# Varying a minibinder against the signal recognition particle 19 kDa protein

The target was the archaeal signal recognition particle 19 kDa protein.

Target sequence: MKDYDHNIIWLDYFNKTLSRKKGRRLPKDKCVFDPSLNELIESSKAAGLQPTETDDQARYPRRSYVRSGYIILEKKSSKTKILNKISEKLVAKRAKQSK

Starting binder: SEEEEDSDPALSRAYNIYYDVLEDLAMRYPHLPLGRFFRRYEAEIDAEVRRVKNLSDEEAEKRLRRLLLRLIREEIRRLRREAGQ

The two are predicted to dock like this:
């Protein structure tokens, strides 16, 4: 795992089922229930952020019994800004699916 | 509690700082059994996150990094003793 000049974006950051103590980085209204890595990849692309690497076998430290995974983006802006951009697309995609 | 974590911006900020530090350190110690680590130290870590929530980001990061390194080293020493028995 390399994080010097890249942002590592873990799937669990966006998982509405997790408490903040377990790795969720955004408020629940900016998260979705049990997102998939493919959804994260698609939402990143929809936000204009092309992943340079993905890993669907990686285990988030606070949830190490599952392979939730991550994507790697080049560090083009703050992690907070990147997370909010991806969140917007992810939530919007899930809202359309529920209709 | 989840409600408290989401309703207190200072606490939310402190948890984000904690996760930045944890992610960095977990990469440096890839063989540490994280399940048992958190079972042993979660309460102490959570208490420190609450203690640093009103400090500057720089001071909060320094204190959280110092704590996590100490706990990781303690757990590694424990694992070595268990292997030597």
């Amino acid at each position: 795992m390399k994080d010097y000049d890249h942002n590592i974006i873990w799937l669990d950051y966006f998982n509405k089922t997790l408490s903040r103590k377990k790795g969720r980085r955004l408020p629940k209204d900016k998260c979705v229930f049990d997102p998939s890595l493919n959804e994260l990849i698609e939402s990143s692309k929809a936000a204009g952020l092309q992943p340079t690497e993905t890993d669907d076998q990686a285990r988030y430290p606070r949830r190490s019994y599952v392979r939730s995974g991550y994507i790697i983006l080049e560090k083009k802006s703050s992690k907070t800004k990147i997370l909010n951009k991806i969140s917007e697309k992810l939530v919007a995609k899930r809202a359309k699916q529920s209709k | 509690s989840e409600e408290e974590e989401d309703s207190d911006p200072a606490l939310s900020r402190a948890y984000n700082i904690y996760y930045d530090v944890l992610e960095d350190l977990a990469m440096r110690y890839p063989h540490l059994p994280l399940g048992r680590f958190f079972r042993r130290y979660e309460a102490e870590i959570d208490a420190e996150v609450r203690r640093v929530k009103n400090l500057s980001d720089e001071e909060a990061e320094k204190r959280l990094r110092r704590l996590l390194l100490r706990l990781i080293r303690e757990e590694i020493r424990r694992l070595r003793r268990e292997a030597g028995q």

All structures and binding outcomes here were predicted by computation, and none was measured.

## 1. E5Q

Glu5, in the binder's first helix, rested against the target's Arg20 and Lys21. With E5Q, computed binding rose sharply, and this variant became the reference, the design to beat. Gln5 still touched Arg20, while the binder's Glu2 and Asp6 gained salt bridges to target Arg24 and Arg20, respectively. Removing a charge may have let these acidic neighbours settle better, although the second helix lost some contacts.

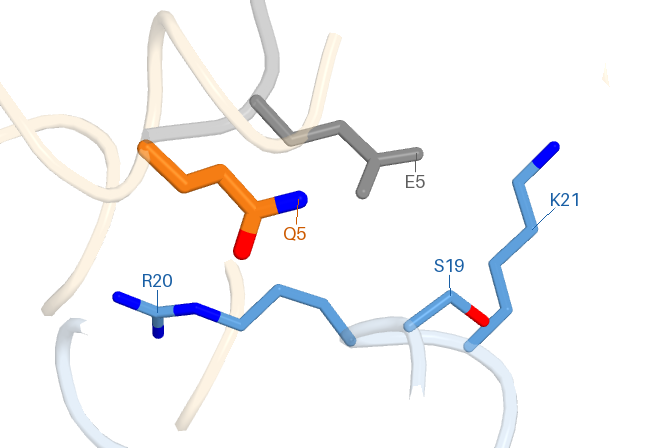
E5Q, with the old side chain in gray, the new one in orange, and target Ser19, Arg20 and Lys21 in blue. The close-ups each come from a single predicted structure, whose polar contacts are dashed; a bond that most other predictions lack is treated as absent in the text.

## 2. E2K

E2K reversed the charge of Glu2, which touched target Ser19 and Arg20 and paired with Arg24. Computed binding fell steeply, so Glu2 stayed. No reliable bound structure emerged, but this positively charged target loop would plausibly repel lysine.

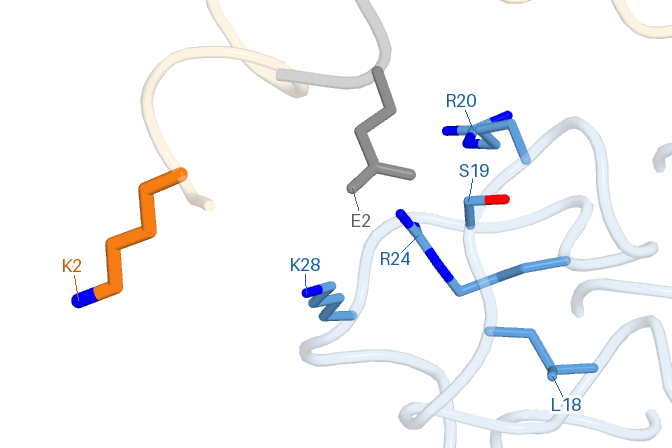
E2K laid onto the reference pose, near target Ser19, Arg20, Arg24 and Lys28.

## 3. D20S and L34P

This variant combined D20S in the second helix with L34P in the third. Asp20 had formed salt bridges with target Arg25 and Lys79, and Leu34 had leaned on target Pro61. Computed binding went down, and neither substitution was kept. Ser20 managed a hydrogen bond to Arg25, while Pro34 only grazed target Arg62. Lost charge pairing, lost packing or proline's strain on a helix could each have contributed.

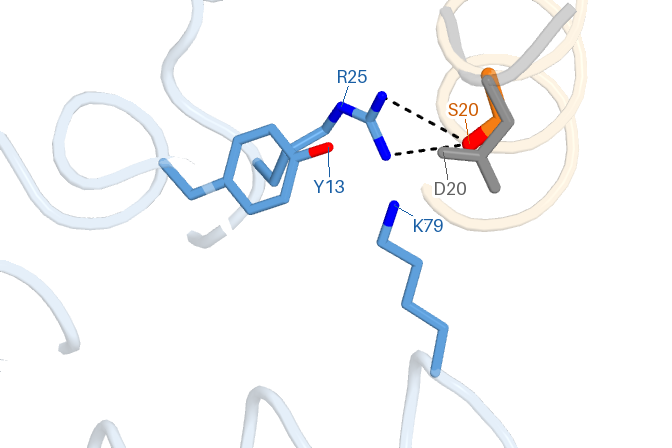
D20S beside target Tyr13, Arg25 and Lys79.

## 4. Y19H

Y19H put a smaller ring in the second helix, where Tyr19 lay against target Arg20 and Arg25. Computed binding went up, making this the reference. His19 hydrogen-bonded to the target backbone at Arg20, Lys21 and Gly23, as well as to Tyr60, and the binder's Gln5 gained hydrogen bonds to the same stretch of backbone. The compact, polar ring probably fitted the target's contours more closely.

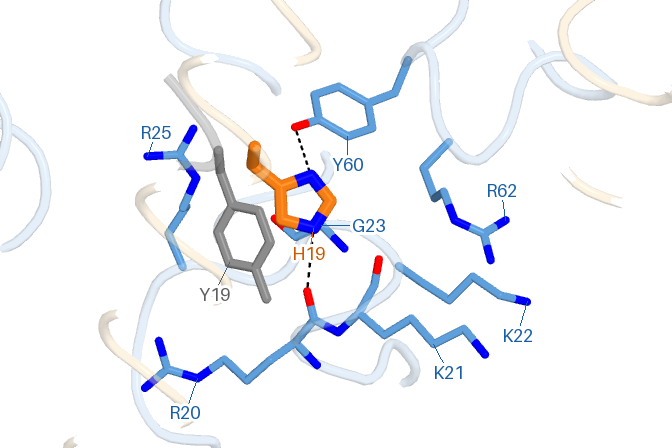
Y19H among target Arg20, Lys21, Gly23, Arg25 and Tyr60.

## 5. E23G

The binder's Glu23 hydrogen-bonded to target Tyr13 and Tyr60 and formed salt bridges with Arg25 and Lys79. Removing its side chain with E23G sent computed binding far down, and the reference stood. Gly23 offered only a backbone hydrogen bond to target Trp10. This cluster of hydroxyls and positive charges seemed to need an acid, and glycine may also have loosened the helix.

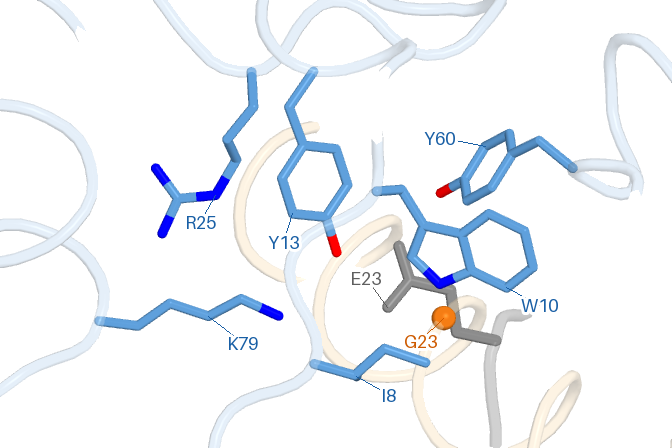
E23G with target Trp10, Tyr13, Arg25, Tyr60 and Lys79.

## 6. Y15R and L22A

Y15R and L22A both altered the second helix, where Tyr15 lay along target Arg20 and Lys21 and Leu22 met target Pro61. A large drop in computed binding ruled the pair out. Neither new residue held a lasting contact with the target. Arginine may have been repelled by the basic loop, and alanine may have been too short, but their effects were not separated.

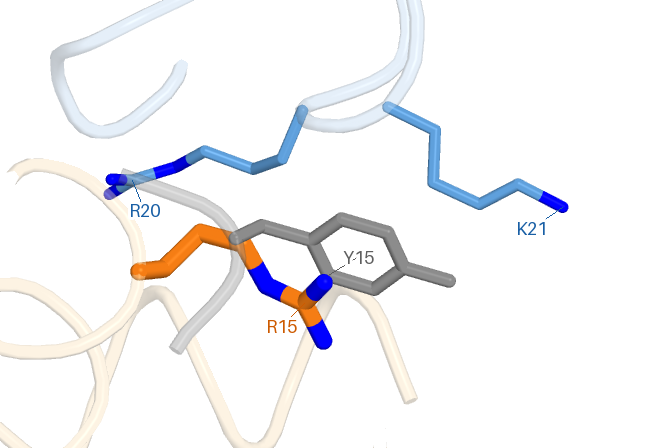
Y15R beside target Arg20 and Lys21.

## 7. L34V

L34V shortened the binder's Leu34, which sat against target Pro61 and Ser64. Computed binding went down a long way, so leucine remained. Val34 merely brushed target Ser64 and Tyr65. Like proline earlier, it missed Pro61, suggesting that this position needed leucine's reach as well as its nonpolar character.

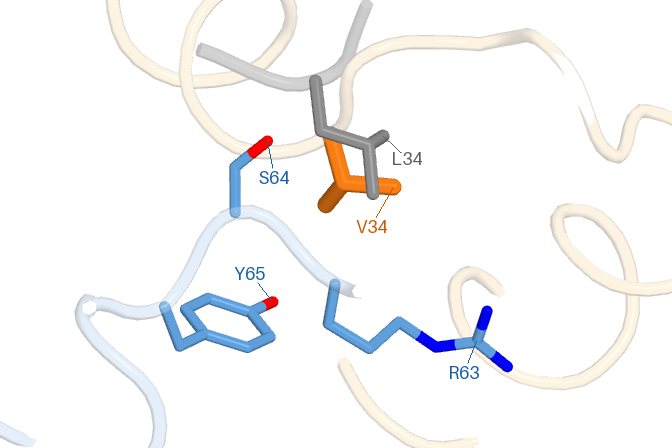
L34V near target Arg63, Ser64 and Tyr65, with the reference binder laid onto the new pose.

## 8. N16D

Asn16, in the binder's second helix, touched target Arg25 before N16D made it acidic. Computed binding held about level, and the reference was unchanged. Asp16 formed a salt bridge with target Arg20, but the binder's Tyr15 lost its contact with that arginine, perhaps cancelling the gain.

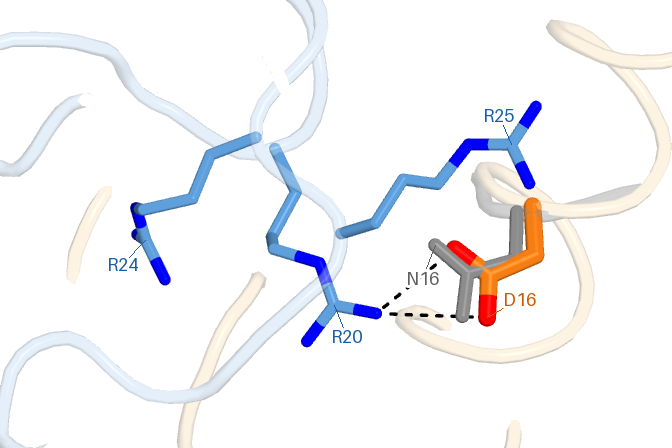
N16D near target Arg20, Arg24 and Arg25.

## 9. Q5S

Q5S trimmed Gln5, which hydrogen-bonded to the backbone of target Arg20 and Lys21. The substitution lowered computed binding and was set aside. Ser5 still touched Arg20 but made neither bond, probably because it was too short to span the gap.

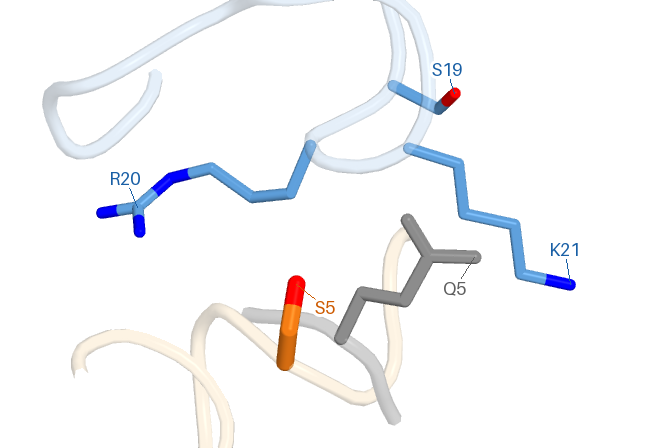
Q5S beside target Ser19, Arg20 and Lys21.

## 10. Y15S and E23I

Y15S removed the ring lying against target Arg20 and Lys21, while E23I replaced the acid that engaged target Tyr13, Tyr60, Arg25 and Lys79. Computed binding plunged, and both were dropped. The binder could not be placed with confidence. Losing Glu23 had already been costly alone, though the missing ring may have added to the damage.

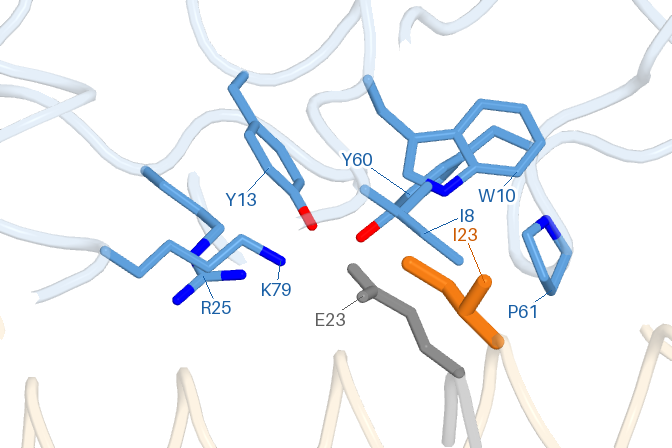
E23I with target Tyr13, Arg25, Tyr60 and Lys79.

## 11. N16E and E42D

N16E came together with E42D in the third helix. Asn16 had touched target Arg25, and Glu42 had formed salt bridges with target Lys21 and Arg62. Computed binding went up, and both substitutions entered the reference. Glu16 still touched Arg25, Asp42 kept the bridges, and the binder's Ser12 came into contact with target Arg20. Such similar contacts did not clearly explain the gain or show which substitution supplied it.

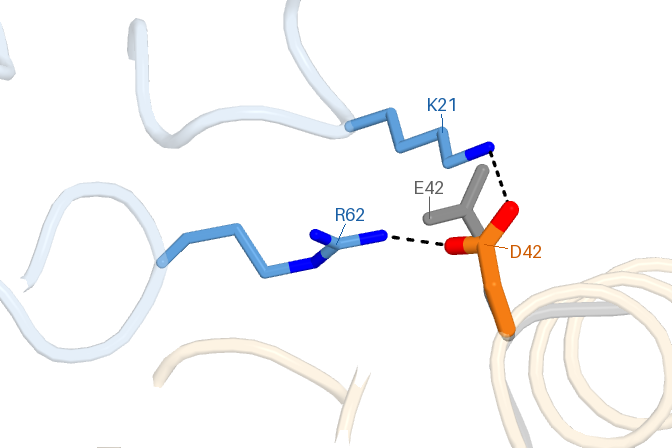
E42D beside target Lys21 and Arg62.

## 12. D42Y

D42Y placed an aromatic ring where Asp42 paired with target Lys21 and Arg62. The result was a steep fall in computed binding, so aspartate stayed. The predicted arrangement was too uncertain to read, but a bulky, neutral tyrosine could not supply the salt bridges that either acid had made, a likely cause of the loss.

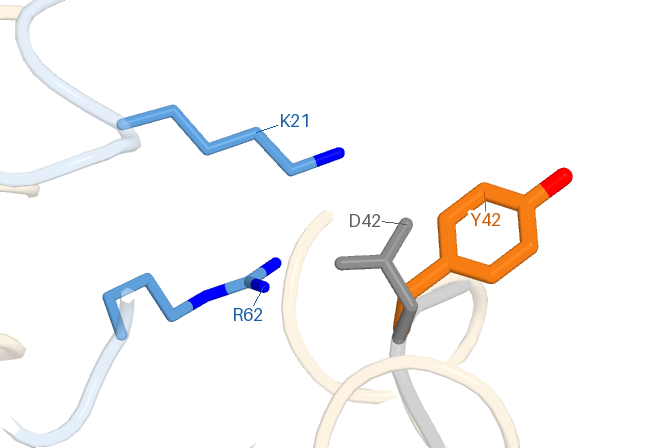
D42Y laid onto the reference pose, near target Lys21 and Arg62.

## 13. E16D

The binder's Glu16 rested on target Arg25. Shortening it with E16D left computed binding roughly where it was, and glutamate was retained. Asp16 again paired with target Arg20, while the binder's Ser12 lost touch with that residue. Position 16 appeared to accept either acid.

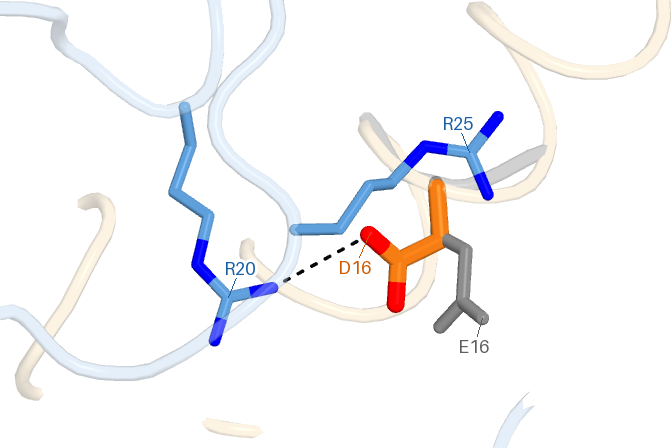
E16D near target Arg20 and Arg25.

## 14. D24V

D24V replaced Asp24, a second-helix residue with no consistent target contact. Computed binding hardly moved, and the substitution was not adopted. Val24 also stayed clear of the target, suggesting that an acid mattered little where it had no partner.

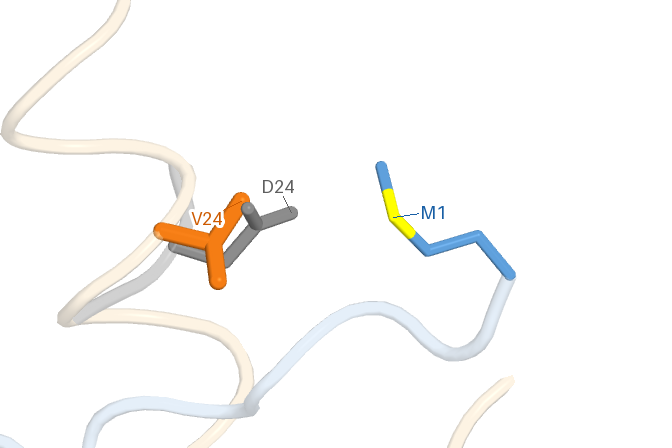
D24V shown with target Met1.

## 15. E16D and I17V

Here E16D was paired with I17V. Glu16 touched target Arg25, whereas the binder's Ile17 had no regular partner on the target. There was little change in computed binding, and the reference stood. Asp16 once more bridged to target Arg20, and Val17 remained off the interface, which probably made its smaller size tolerable.

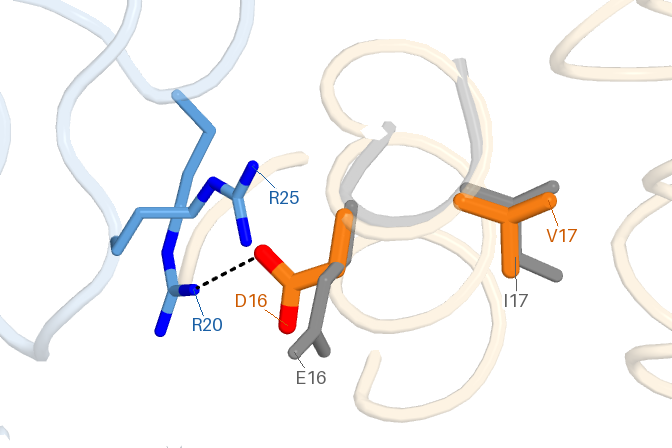
E16D and I17V with target Arg20 and Arg25.

## 16. E23W and D42W

E23W and D42W exchanged acids for tryptophans. Glu23 had engaged target Tyr13, Tyr60 and Arg25, and Asp42 had paired with target Lys21 and Arg62. Computed binding dropped heavily, so both acids stayed. No dependable complex was predicted. The loss matched earlier removals of either charge, and the added bulk may have compounded it.

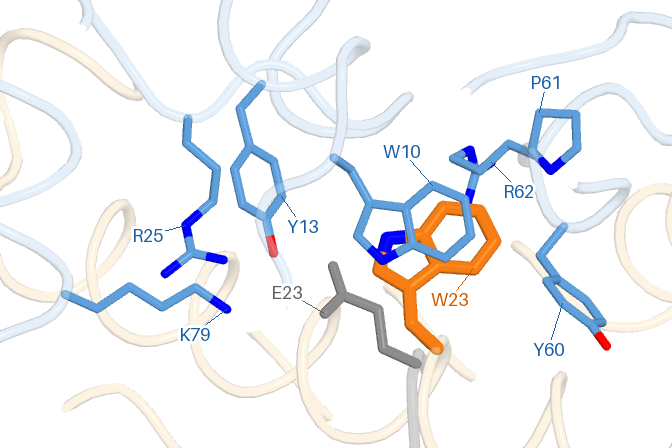
E23W among target Tyr13, Arg25, Tyr60 and Lys79.

## 17. H19W and G35S

H19W enlarged His19, which hydrogen-bonded to the target's loop backbone and Tyr60, while G35S added a side chain where the third helix skimmed target Ser64. Together they drove computed binding far down, and neither was kept. The binder's position was left uncertain. Tryptophan may have been too large for the histidine's niche, but a cost from Ser35 could not be excluded.

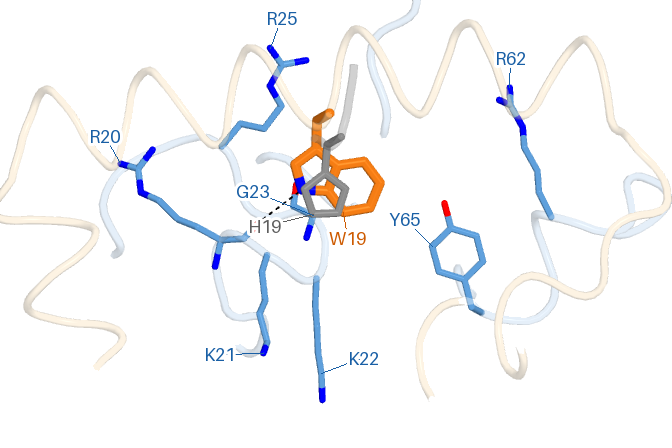
H19W near target Arg20, Lys21, Gly23 and Arg62.

## What the predictions favored

The best design was variant 11, carrying E5Q, N16E, Y19H and E42D. Its interface was confidently modelled, and its computed binding stood far above that of the start.

Final binder: SEEEQDSDPALSRAYEIYHDVLEDLAMRYPHLPLGRFFRRYDAEIDAEVRRVKNLSDEEAEKRLRRLLLRLIREEIRRLRREAGQ

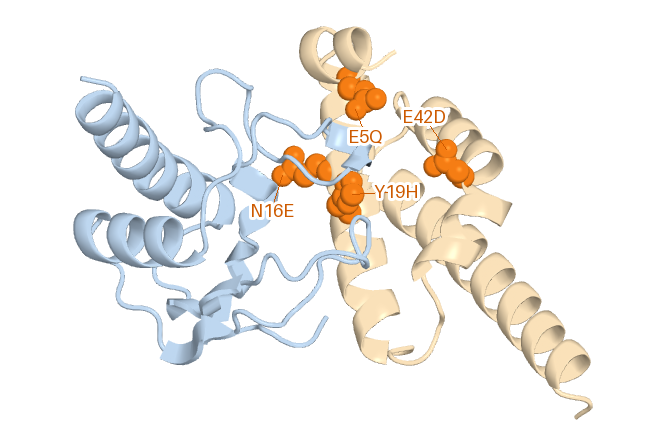
The final complex, with the target in pale blue, the binder in pale orange, and side chains that differ from the start as orange spheres.

The predictions favored acids placed directly against the target's basic residues. The binder's Glu2 met target Lys28, Glu23 joined target Arg25, Tyr13 and Tyr60, and Asp42 bridged target Lys21 and Arg62. The binder's Asp6 and Asp20 added further salt bridges, though neither was varied alone. Along the target backbone from Arg20 to Gly23, hydrogen bonders of suitable size did best: glutamine at binder position 5 and histidine at 19.

Nonpolar contact centred on target Pro61, with leucine preferred at binder position 34. The binder's Leu22 and Tyr15 also looked worth keeping, although that evidence came only from combined substitutions. Binder positions 16, 17 and 24 tolerated the changes tried. For predicted binding, the things to avoid were positive charge facing the basic loop, loss of the acids at 23 or 42, shorter side chains at 5 or 34, and probably large rings at 19.